Designing a nanobody against a Sulfobacillus isomerase

An aspartate on a helix, with other aspartates on either side, gives this binding site an acidic center. The target is 1-(5-phosphoribosyl)-5-[(5-phosphoribosylamino)methylideneamino] imidazole-4-carboxamide isomerase from Sulfobacillus, and the binder is a nanobody. Every structure and binding outcome here comes from a prediction model, not from measurement.

Target sequence: MAALEVWPALDLLAGQVVRLTQGDYDRETRYADDPVALLETRLHCMPPRIHLIDLDGARRGEFTAWSVLQRLAVMGVRVEAGGGFRTMGAIDRALAHGAERVILGTRLLSDAHFAQAALRHFGASRLVASLDVRHGRAQVQGWLEEGADALDTWDTLWQVGYRLVNVTDISGDGTLRGLDEHFWQPWTKVPGNVGAGGGIASPDDLRRLESWGIPRAVVGKAWLEGQIDLKEVIPC

Starting nanobody: QVQLVESGGGLVQAEGSLRLSCLVSGDISNVISMGWYRQAPGKQREFVARIFWDDYKTYADSVRGRFTISKDNSKKTLYLQMGSLQPEDTAVYYCRLRQDPIYWGQGTQVTVSS

The predicted pose of the binder on its target:
Amino acid sequence: MAALEVWPALDLLAGQVVRLTQGDYDRETRYADDPVALLETRLHCMPPRIHLIDLDGARRGEFTAWSVLQRLAVMGVRVEAGGGFRTMGAIDRALAHGAERVILGTRLLSDAHFAQAALRHFGASRLVASLDVRHGRAQVQGWLEEGADALDTWDTLWQVGYRLVNVTDISGDGTLRGLDEHFWQPWTKVPGNVGAGGGIASPDDLRRLESWGIPRAVVGKAWLEGQIDLKEVIPC
Amino acid sequence: QVQLVESGGGLVQAEGSLRLSCLVSGDISNVISMGWYRQAPGKQREFVARIFWDDYKTYADSVRGRFTISKDNSKKTLYLQMGSLQPEDTAVYYCRLRQDPIYWGQGTQVTVSS
């Protein structure tokens, strides 16, 4: 059985580690002032993988967490970085600073020319499409009006050449309510490398994802609040 | 090489029913899913229902409970049973087959009068 890759999430707002409940900036929880120090405190070694999201960068349209990215990369952490990657230059800079992959959301979903150009310049293994999904619909900004089917959105990106996708169940994100099996069933049937996020609350949820054949889990609130002990699910 | 031909559209009174058919020709041995989509005048095409190769079904919230997607592999035909039809269901309905590449039918008009 293929091993599930666990990617602990660090969402940054004003340099601090936070989580937003269901993506709502008015419902933030703060966990630490320094994301690297938090990891060092929680683990006797650095985790092999980190999902790094710059929430300021996402709102501004320009990634800002360069210092954190570089610190993690120097420590040998595989980083996928997101939040405000809307130009080829920003993507190139993140990869040069040691990011393994760059997470693309808004610009990717709104601009087919950009989506194709990014693949040509950087290759599919360095780019992760990010889909925030509610009621089976991708929360898109510019491709389609609200209500675009999320599976159709991934079909389009797959046809273009994307191979990595992070899918977030928004209704479960930041809630610790556990995985919604009805939400995830269709995602077990699509091509590509799916990263599942939203509602992951326990090691049992990780075992369920693995049993379904989903290759990656993005874990936020559950590791930050201790329902999942990273030392038990990520070998150092 | 794959062709999709929809049929079964027409004019129906509110609260009525229709059954759409989509006849598939060509090789579908690699199909991932088939589905129904619709486009009302002045609106973008939207998802209605999807059936995967293993018969798992998904529906748009607006049609859940009223529409049923099904297929008959021996006849190479996809169906959409539409019940409790309302004027807002008026649209051109398209059949879609998802494999590489994606195929679309030409559409069939459904008009629901009040």

Residues are numbered sequentially along each chain, not by an antibody scheme. Mutations are always in the binder, and each design is built on and compared with the reference, the best design so far.

What is the expected effect on binding of Arg50 to Ser with Asp100 to Glu?

Result: Expected to diminish it greatly. In the reference, Arg50 in CDR2 forms salt bridges with the target's Asp149 and Asp152 and lies against Leu151, while Asp100 in CDR3 hydrogen-bonds to the target's Gln159. The variant has no reliable pose. Serine lacks arginine's reach and charge, but either mutation could be responsible.

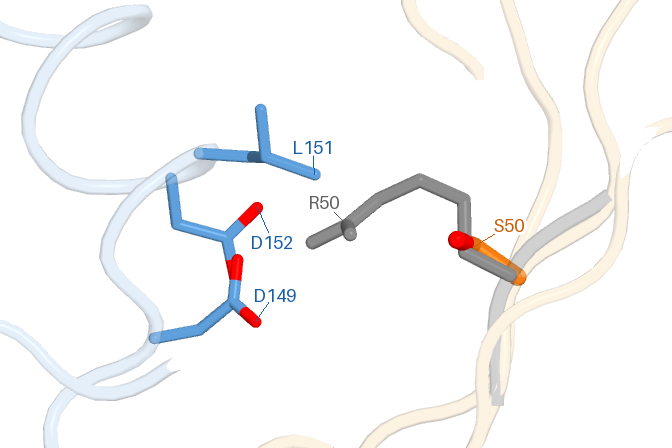
Arg50 to Ser overlaid on the earlier pose, with the old side chain gray, the new one orange, and the target's Asp149, Leu151 and Asp152 blue. In every panel, a dashed line is a polar contact in that particular model; only those that persist from model to model count as bonds in the text.

Does Ile32 to Phe with Arg98 to Asp weaken or strengthen the association?

Result: Weakens it sharply in the prediction. Ile32 in CDR1 only grazes the target's Lys189, whereas Arg98 in CDR3 forms a salt bridge with its Asp155. Placing one carboxylate beside another plausibly explains why the model cannot dock the variant with confidence, though the bulkier phenylalanine may contribute.

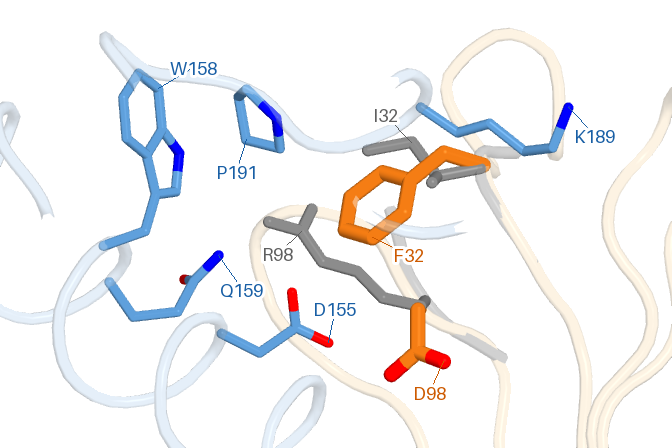
Ile32 to Phe and Arg98 to Asp overlaid on the earlier pose, near the target's Asp155, Lys189 and Pro191.

Would Phe52 to Tyr leave the nanobody binding any differently?

Result: Yes, far more weakly, by prediction. Phe52 in CDR2 rests against the target's Pro186 and Lys189. Adding just a hydroxyl leaves no dependable pose, suggesting that this spot has little tolerance for extra length or polarity.

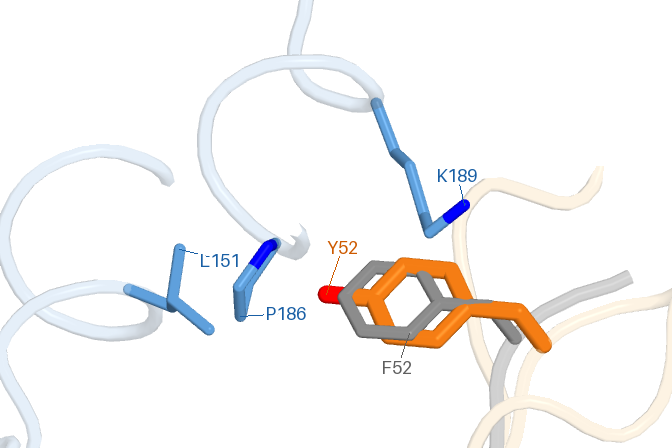
Phe52 to Tyr overlaid on the earlier pose, beside the target's Leu151, Pro186 and Lys189.

How would Arg98 to Tyr with Asp100 to Ser change the interaction?

Result: It would weaken it greatly, the model predicts. Tyrosine cannot reproduce the salt bridge to the target's Asp155, and serine removes the carboxylate that bonds to its Gln159. The variant's placement is uncertain, and the two effects cannot be separated.

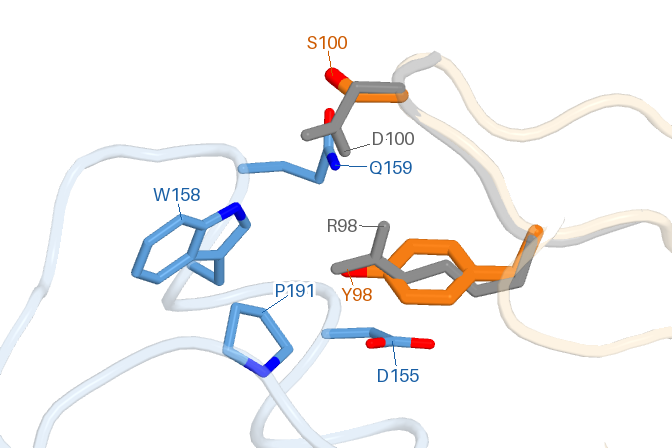
Arg98 to Tyr and Asp100 to Ser overlaid on the earlier pose, near the target's Asp155, Trp158 and Gln159.

Where does Asp100 to Asn stand relative to the reference?

Result: Behind it in predicted binding. Asparagine keeps aspartate's size and could in principle still hydrogen-bond to the target's Gln159, yet no trustworthy pose emerges. The negative charge may matter, either to that contact or to the shape of CDR3.

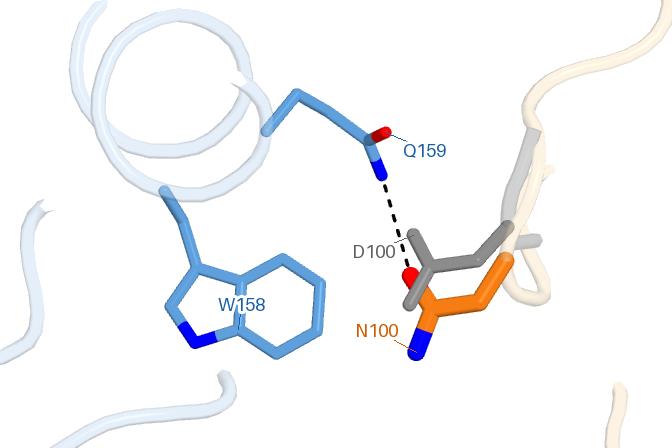
Asp100 to Asn, with the target's Trp158 and Gln159.

Say we put Asp100 to Leu into the binder. Gain, loss, or no real change?

Result: A large predicted loss. Leucine's side chain can form no hydrogen bond to the target's Gln159, and again the pose is unreliable. Since it fares worse than asparagine, polarity probably counts here as well as charge.

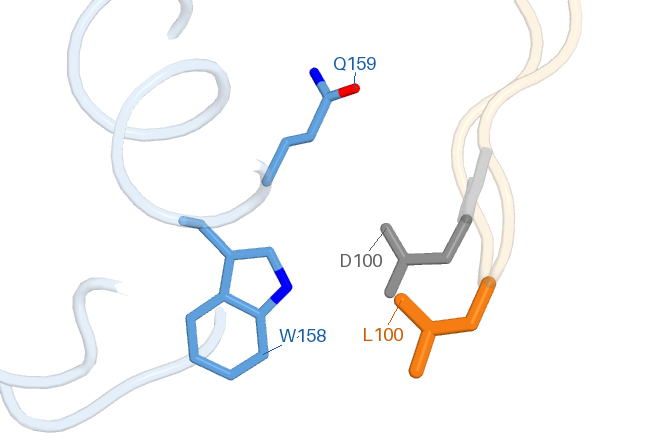
Asp100 to Leu, with the target's Trp158 and Gln159.

What should we expect from Lys57 to Thr with Pro101 to Asn?

Result: Expected to enhance binding. Position 57 in CDR2 has no steady contact with the target before or after, and position 101 in CDR3 only brushes its Gln159 either way. The binder's Asp100 even loses its hydrogen bond to Gln159, so that bond is apparently dispensable. The contacts do not explain the gain. Both mutations enter the reference.

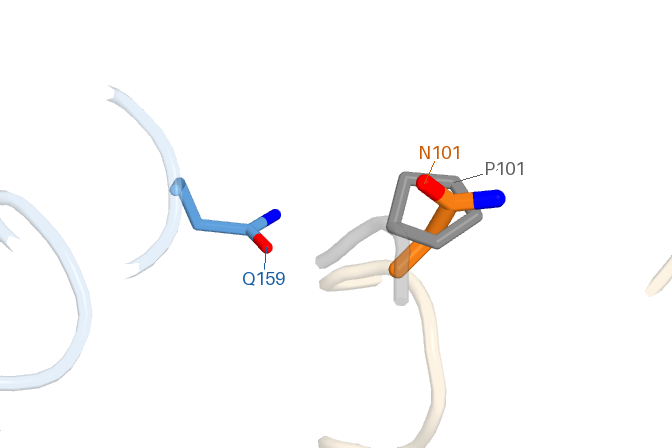
Pro101 to Asn, beside the target's Gln159.

Does Tyr56 to Phe with Arg96 to Lys weaken or strengthen the association?

Result: Strengthens it, as modelled. Phe56 in CDR2 keeps tyrosine's packing against the target's Gln185, Pro186 and Lys189, and adds His182. Lys96 in CDR3 preserves arginine's salt bridges with the target's Asp152 and Asp155. The ring may settle better without its hydroxyl, but neither mutation is tested alone. Both are carried forward.

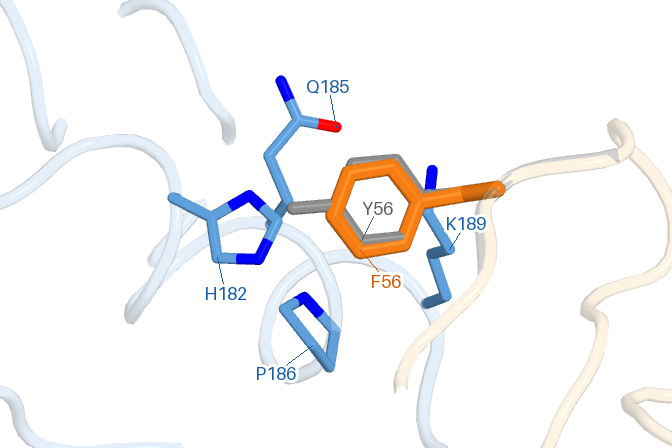
Tyr56 to Phe, with the target's His182, Gln185, Pro186 and Lys189.

Would Phe52 to Ile make the nanobody bind any differently?

Result: Yes, much more weakly in the model, which finds no convincing pose. Isoleucine is hydrophobic but shorter and branched, without the flat face that phenylalanine offers the target's Pro186 and Lys189. Together with the tyrosine result, this suggests a close fit to a plain aromatic ring.

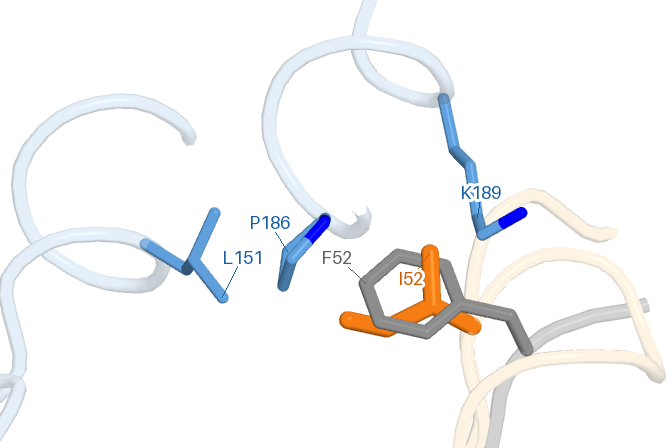
Phe52 to Ile overlaid on the earlier pose, beside the target's Leu151, Pro186 and Lys189.

How would Ser33 to Tyr change the interaction?

Result: It is predicted to strengthen it greatly. Ser33 in CDR1 makes no consistent contact with the target. Tyr33 hydrogen-bonds to the target's Asp152 and Asp155 and packs against Asp155. The ring probably fills unused space while carrying a hydrogen-bond donor out to the carboxylates. This design becomes the reference.

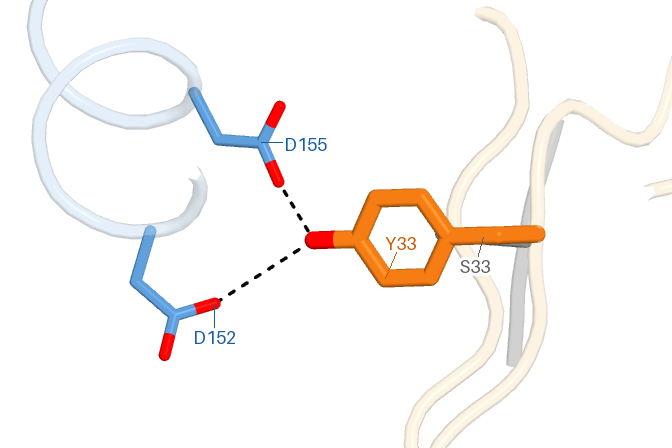
Ser33 to Tyr, with the target's Asp152 and Asp155.

Where does Arg50 to Met stand against the reference?

Result: Far behind in predicted binding, with no credible pose. Methionine is long and might still lie along the target's Leu151, but it cannot form salt bridges with Asp149 and Asp152. This single mutation points to arginine's charged tip as the important feature.

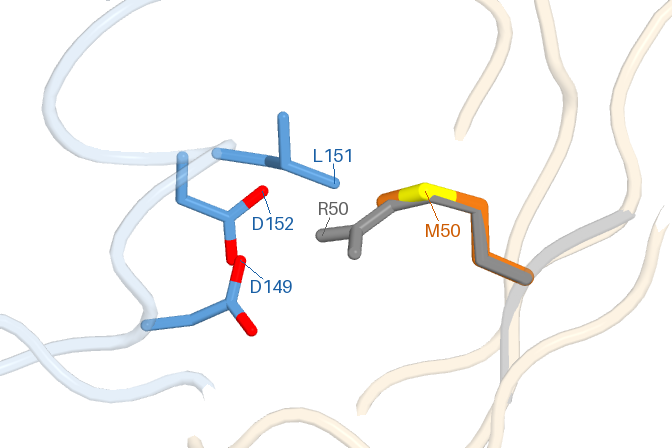
Arg50 to Met overlaid on the earlier pose, near the target's Asp149, Leu151 and Asp152.

Say we combine Tyr33 to Lys with Phe56 to Gln. Gain, loss, or no real change?

Result: A large computed loss. Lys33 forms a salt bridge with the target's Asp155 but gives up tyrosine's packing and its bond to Asp152. Gln56 touches the target's Gln185 and hydrogen-bonds to Lys189, but leaves His182 and Pro186. The binder's Ile32 and Arg98 also stop packing on Pro191 and Asp155, respectively. New polar contacts seem a poor trade for the rings.

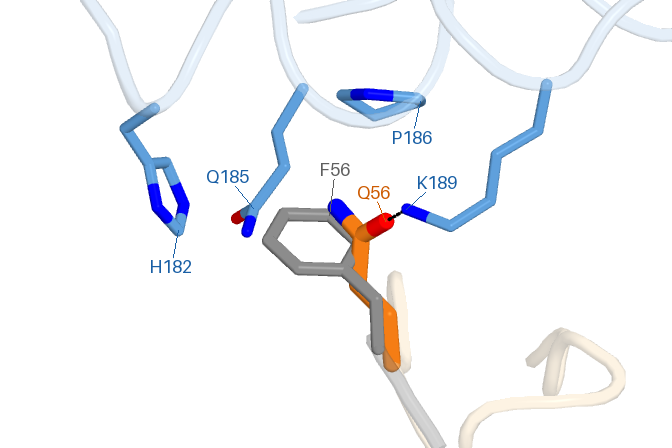
Phe56 to Gln, with the target's His182, Gln185, Pro186 and Lys189.

What is the expected effect of Arg50 to Phe with Asp100 to Met?

Result: Expected to diminish binding greatly, and the pose is uncertain. Phenylalanine offers no charge to the target's Asp149 and Asp152, while methionine replaces an aspartate that now only skims its Trp158 and Gln159. Both positions have already suffered from hydrophobic replacements, so either could be the cause.

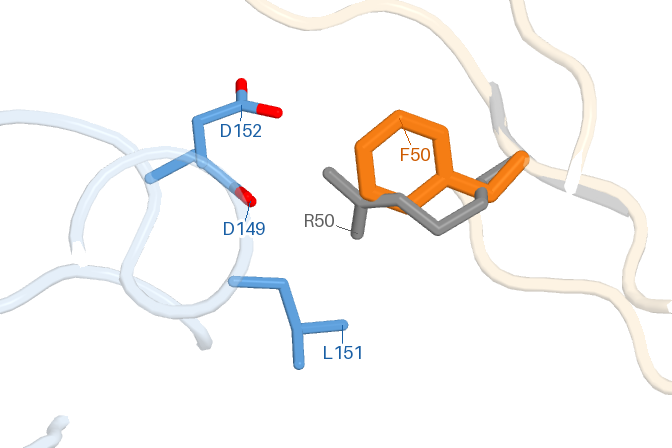
Arg50 to Phe overlaid on the earlier pose, near the target's Asp149, Leu151 and Asp152.

Does Asn101 to Met weaken or strengthen the association?

Result: Neither, to any real extent, in the prediction. Both side chains make only glancing contact with the target's Gln159, which fits a position at the rim of the interface. The reference keeps Asn101.

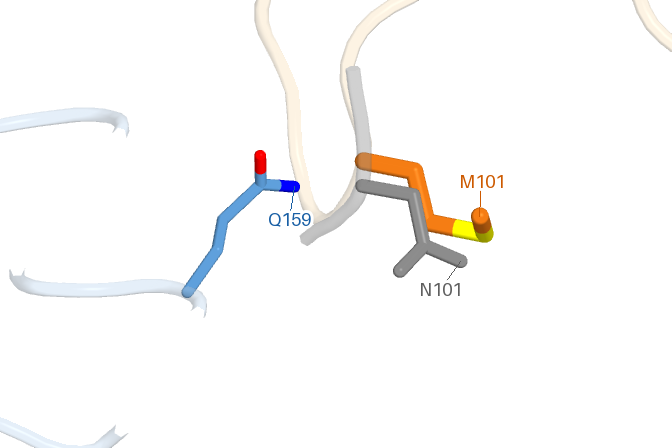
Asn101 to Met, beside the target's Gln159.

Would Ile32 to Val with Tyr33 to Leu alter binding?

Result: Yes, it is predicted to be far weaker. Ile32 by now packs against the target's Val190 and Pro191, whereas the shorter valine just grazes Lys189. Leu33, with no hydroxyl for the target's Asp152 and Asp155, makes no lasting contact. Both losses may contribute.

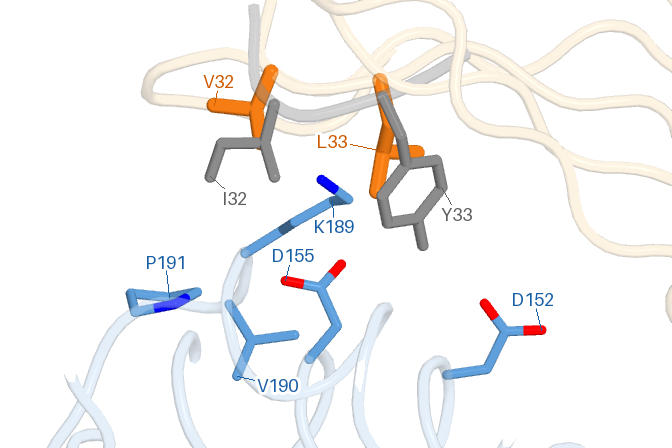
Ile32 to Val and Tyr33 to Leu, with the target's Asp152, Asp155, Lys189, Val190 and Pro191.

How would Tyr33 to His with Arg98 to Tyr change the interaction?

Result: It would weaken it greatly, as computed. The shorter His33 hydrogen-bonds to the target's Asp155 but not Asp152. Tyr98 lies against the target's Asp155 and Gln159 without arginine's salt bridge. A new backbone hydrogen bond from the binder's Asp100 to Gln159 apparently cannot offset the looser hold on the aspartates.

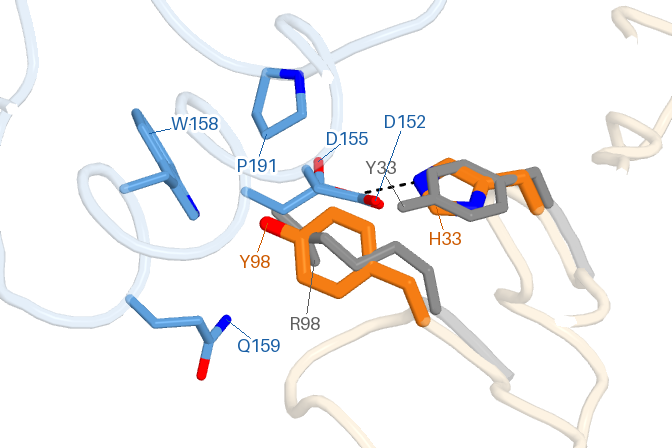
Arg98 to Tyr and Tyr33 to His, with the target's Asp152, Asp155 and Gln159.

Where does Tyr33 to Met with Thr58 to Phe stand relative to the reference?

Result: Far behind in modelled binding, without a dependable pose. Methionine cannot replace tyrosine's hydrogen bonds to the target's Asp152 and Asp155. Thr58 in CDR2 has only slight contact with the target's Pro186, and a ring there might crowd the interface, but its share is unknown.

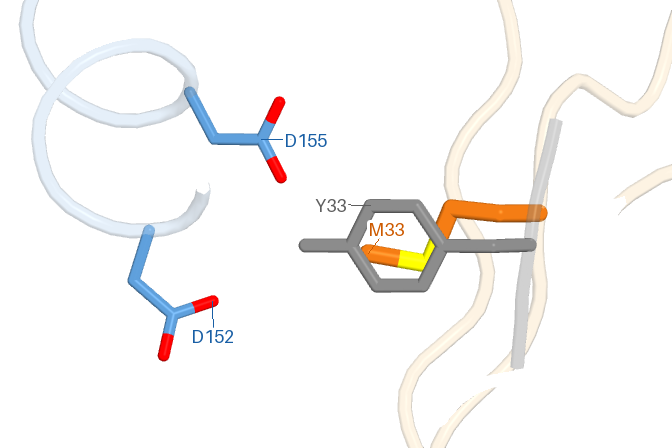
Tyr33 to Met, with the target's Asp152 and Asp155.

The best design overall carries Ser33 to Tyr, Tyr56 to Phe, Lys57 to Thr, Arg96 to Lys and Pro101 to Asn. Its interface is modelled with confidence, and its predicted binding is far better than that of the starting nanobody.

Final nanobody: QVQLVESGGGLVQAEGSLRLSCLVSGDISNVIYMGWYRQAPGKQREFVARIFWDDFTTYADSVRGRFTISKDNSKKTLYLQMGSLQPEDTAVYYCKLRQDNIYWGQGTQVTVSS

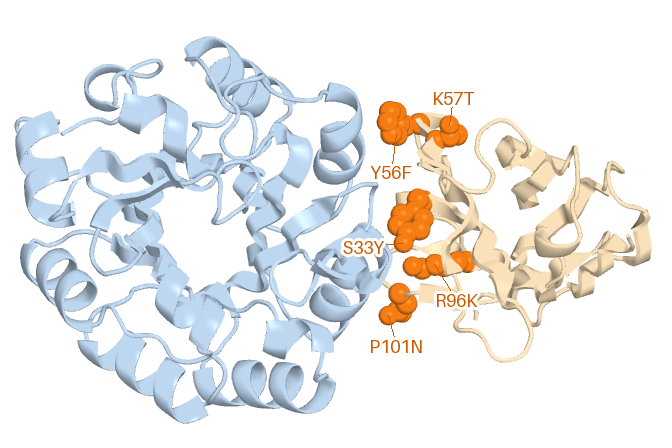
The final complex, with the target pale blue, the binder pale orange, and side chains that differ from the start as orange spheres.

What, then, does this target want? The predictions favor positive charges and hydrogen-bond donors around its Asp149, Asp152 and Asp155. The binder supplies Arg50, Arg98, lysine or arginine at 96, and the hydroxyls of Tyr33 and framework Tyr37, with framework Phe47 packing on Asp149. They also favor the rings of Phe52 and Phe56 against the target's Pro186 and Lys189. The binder's Asp54 pairs with that lysine, its Ile32 covers Val190 and Pro191, and its Ile102 lies against Asp155 and Gln159.

The predictions argue against removing the charge at binder positions 50, 98 or 100, altering Phe52, or giving up Tyr33, although the evidence for replacing 33 and 98 comes from paired mutations. Position 101 appears more forgiving, accepting asparagine or methionine about equally.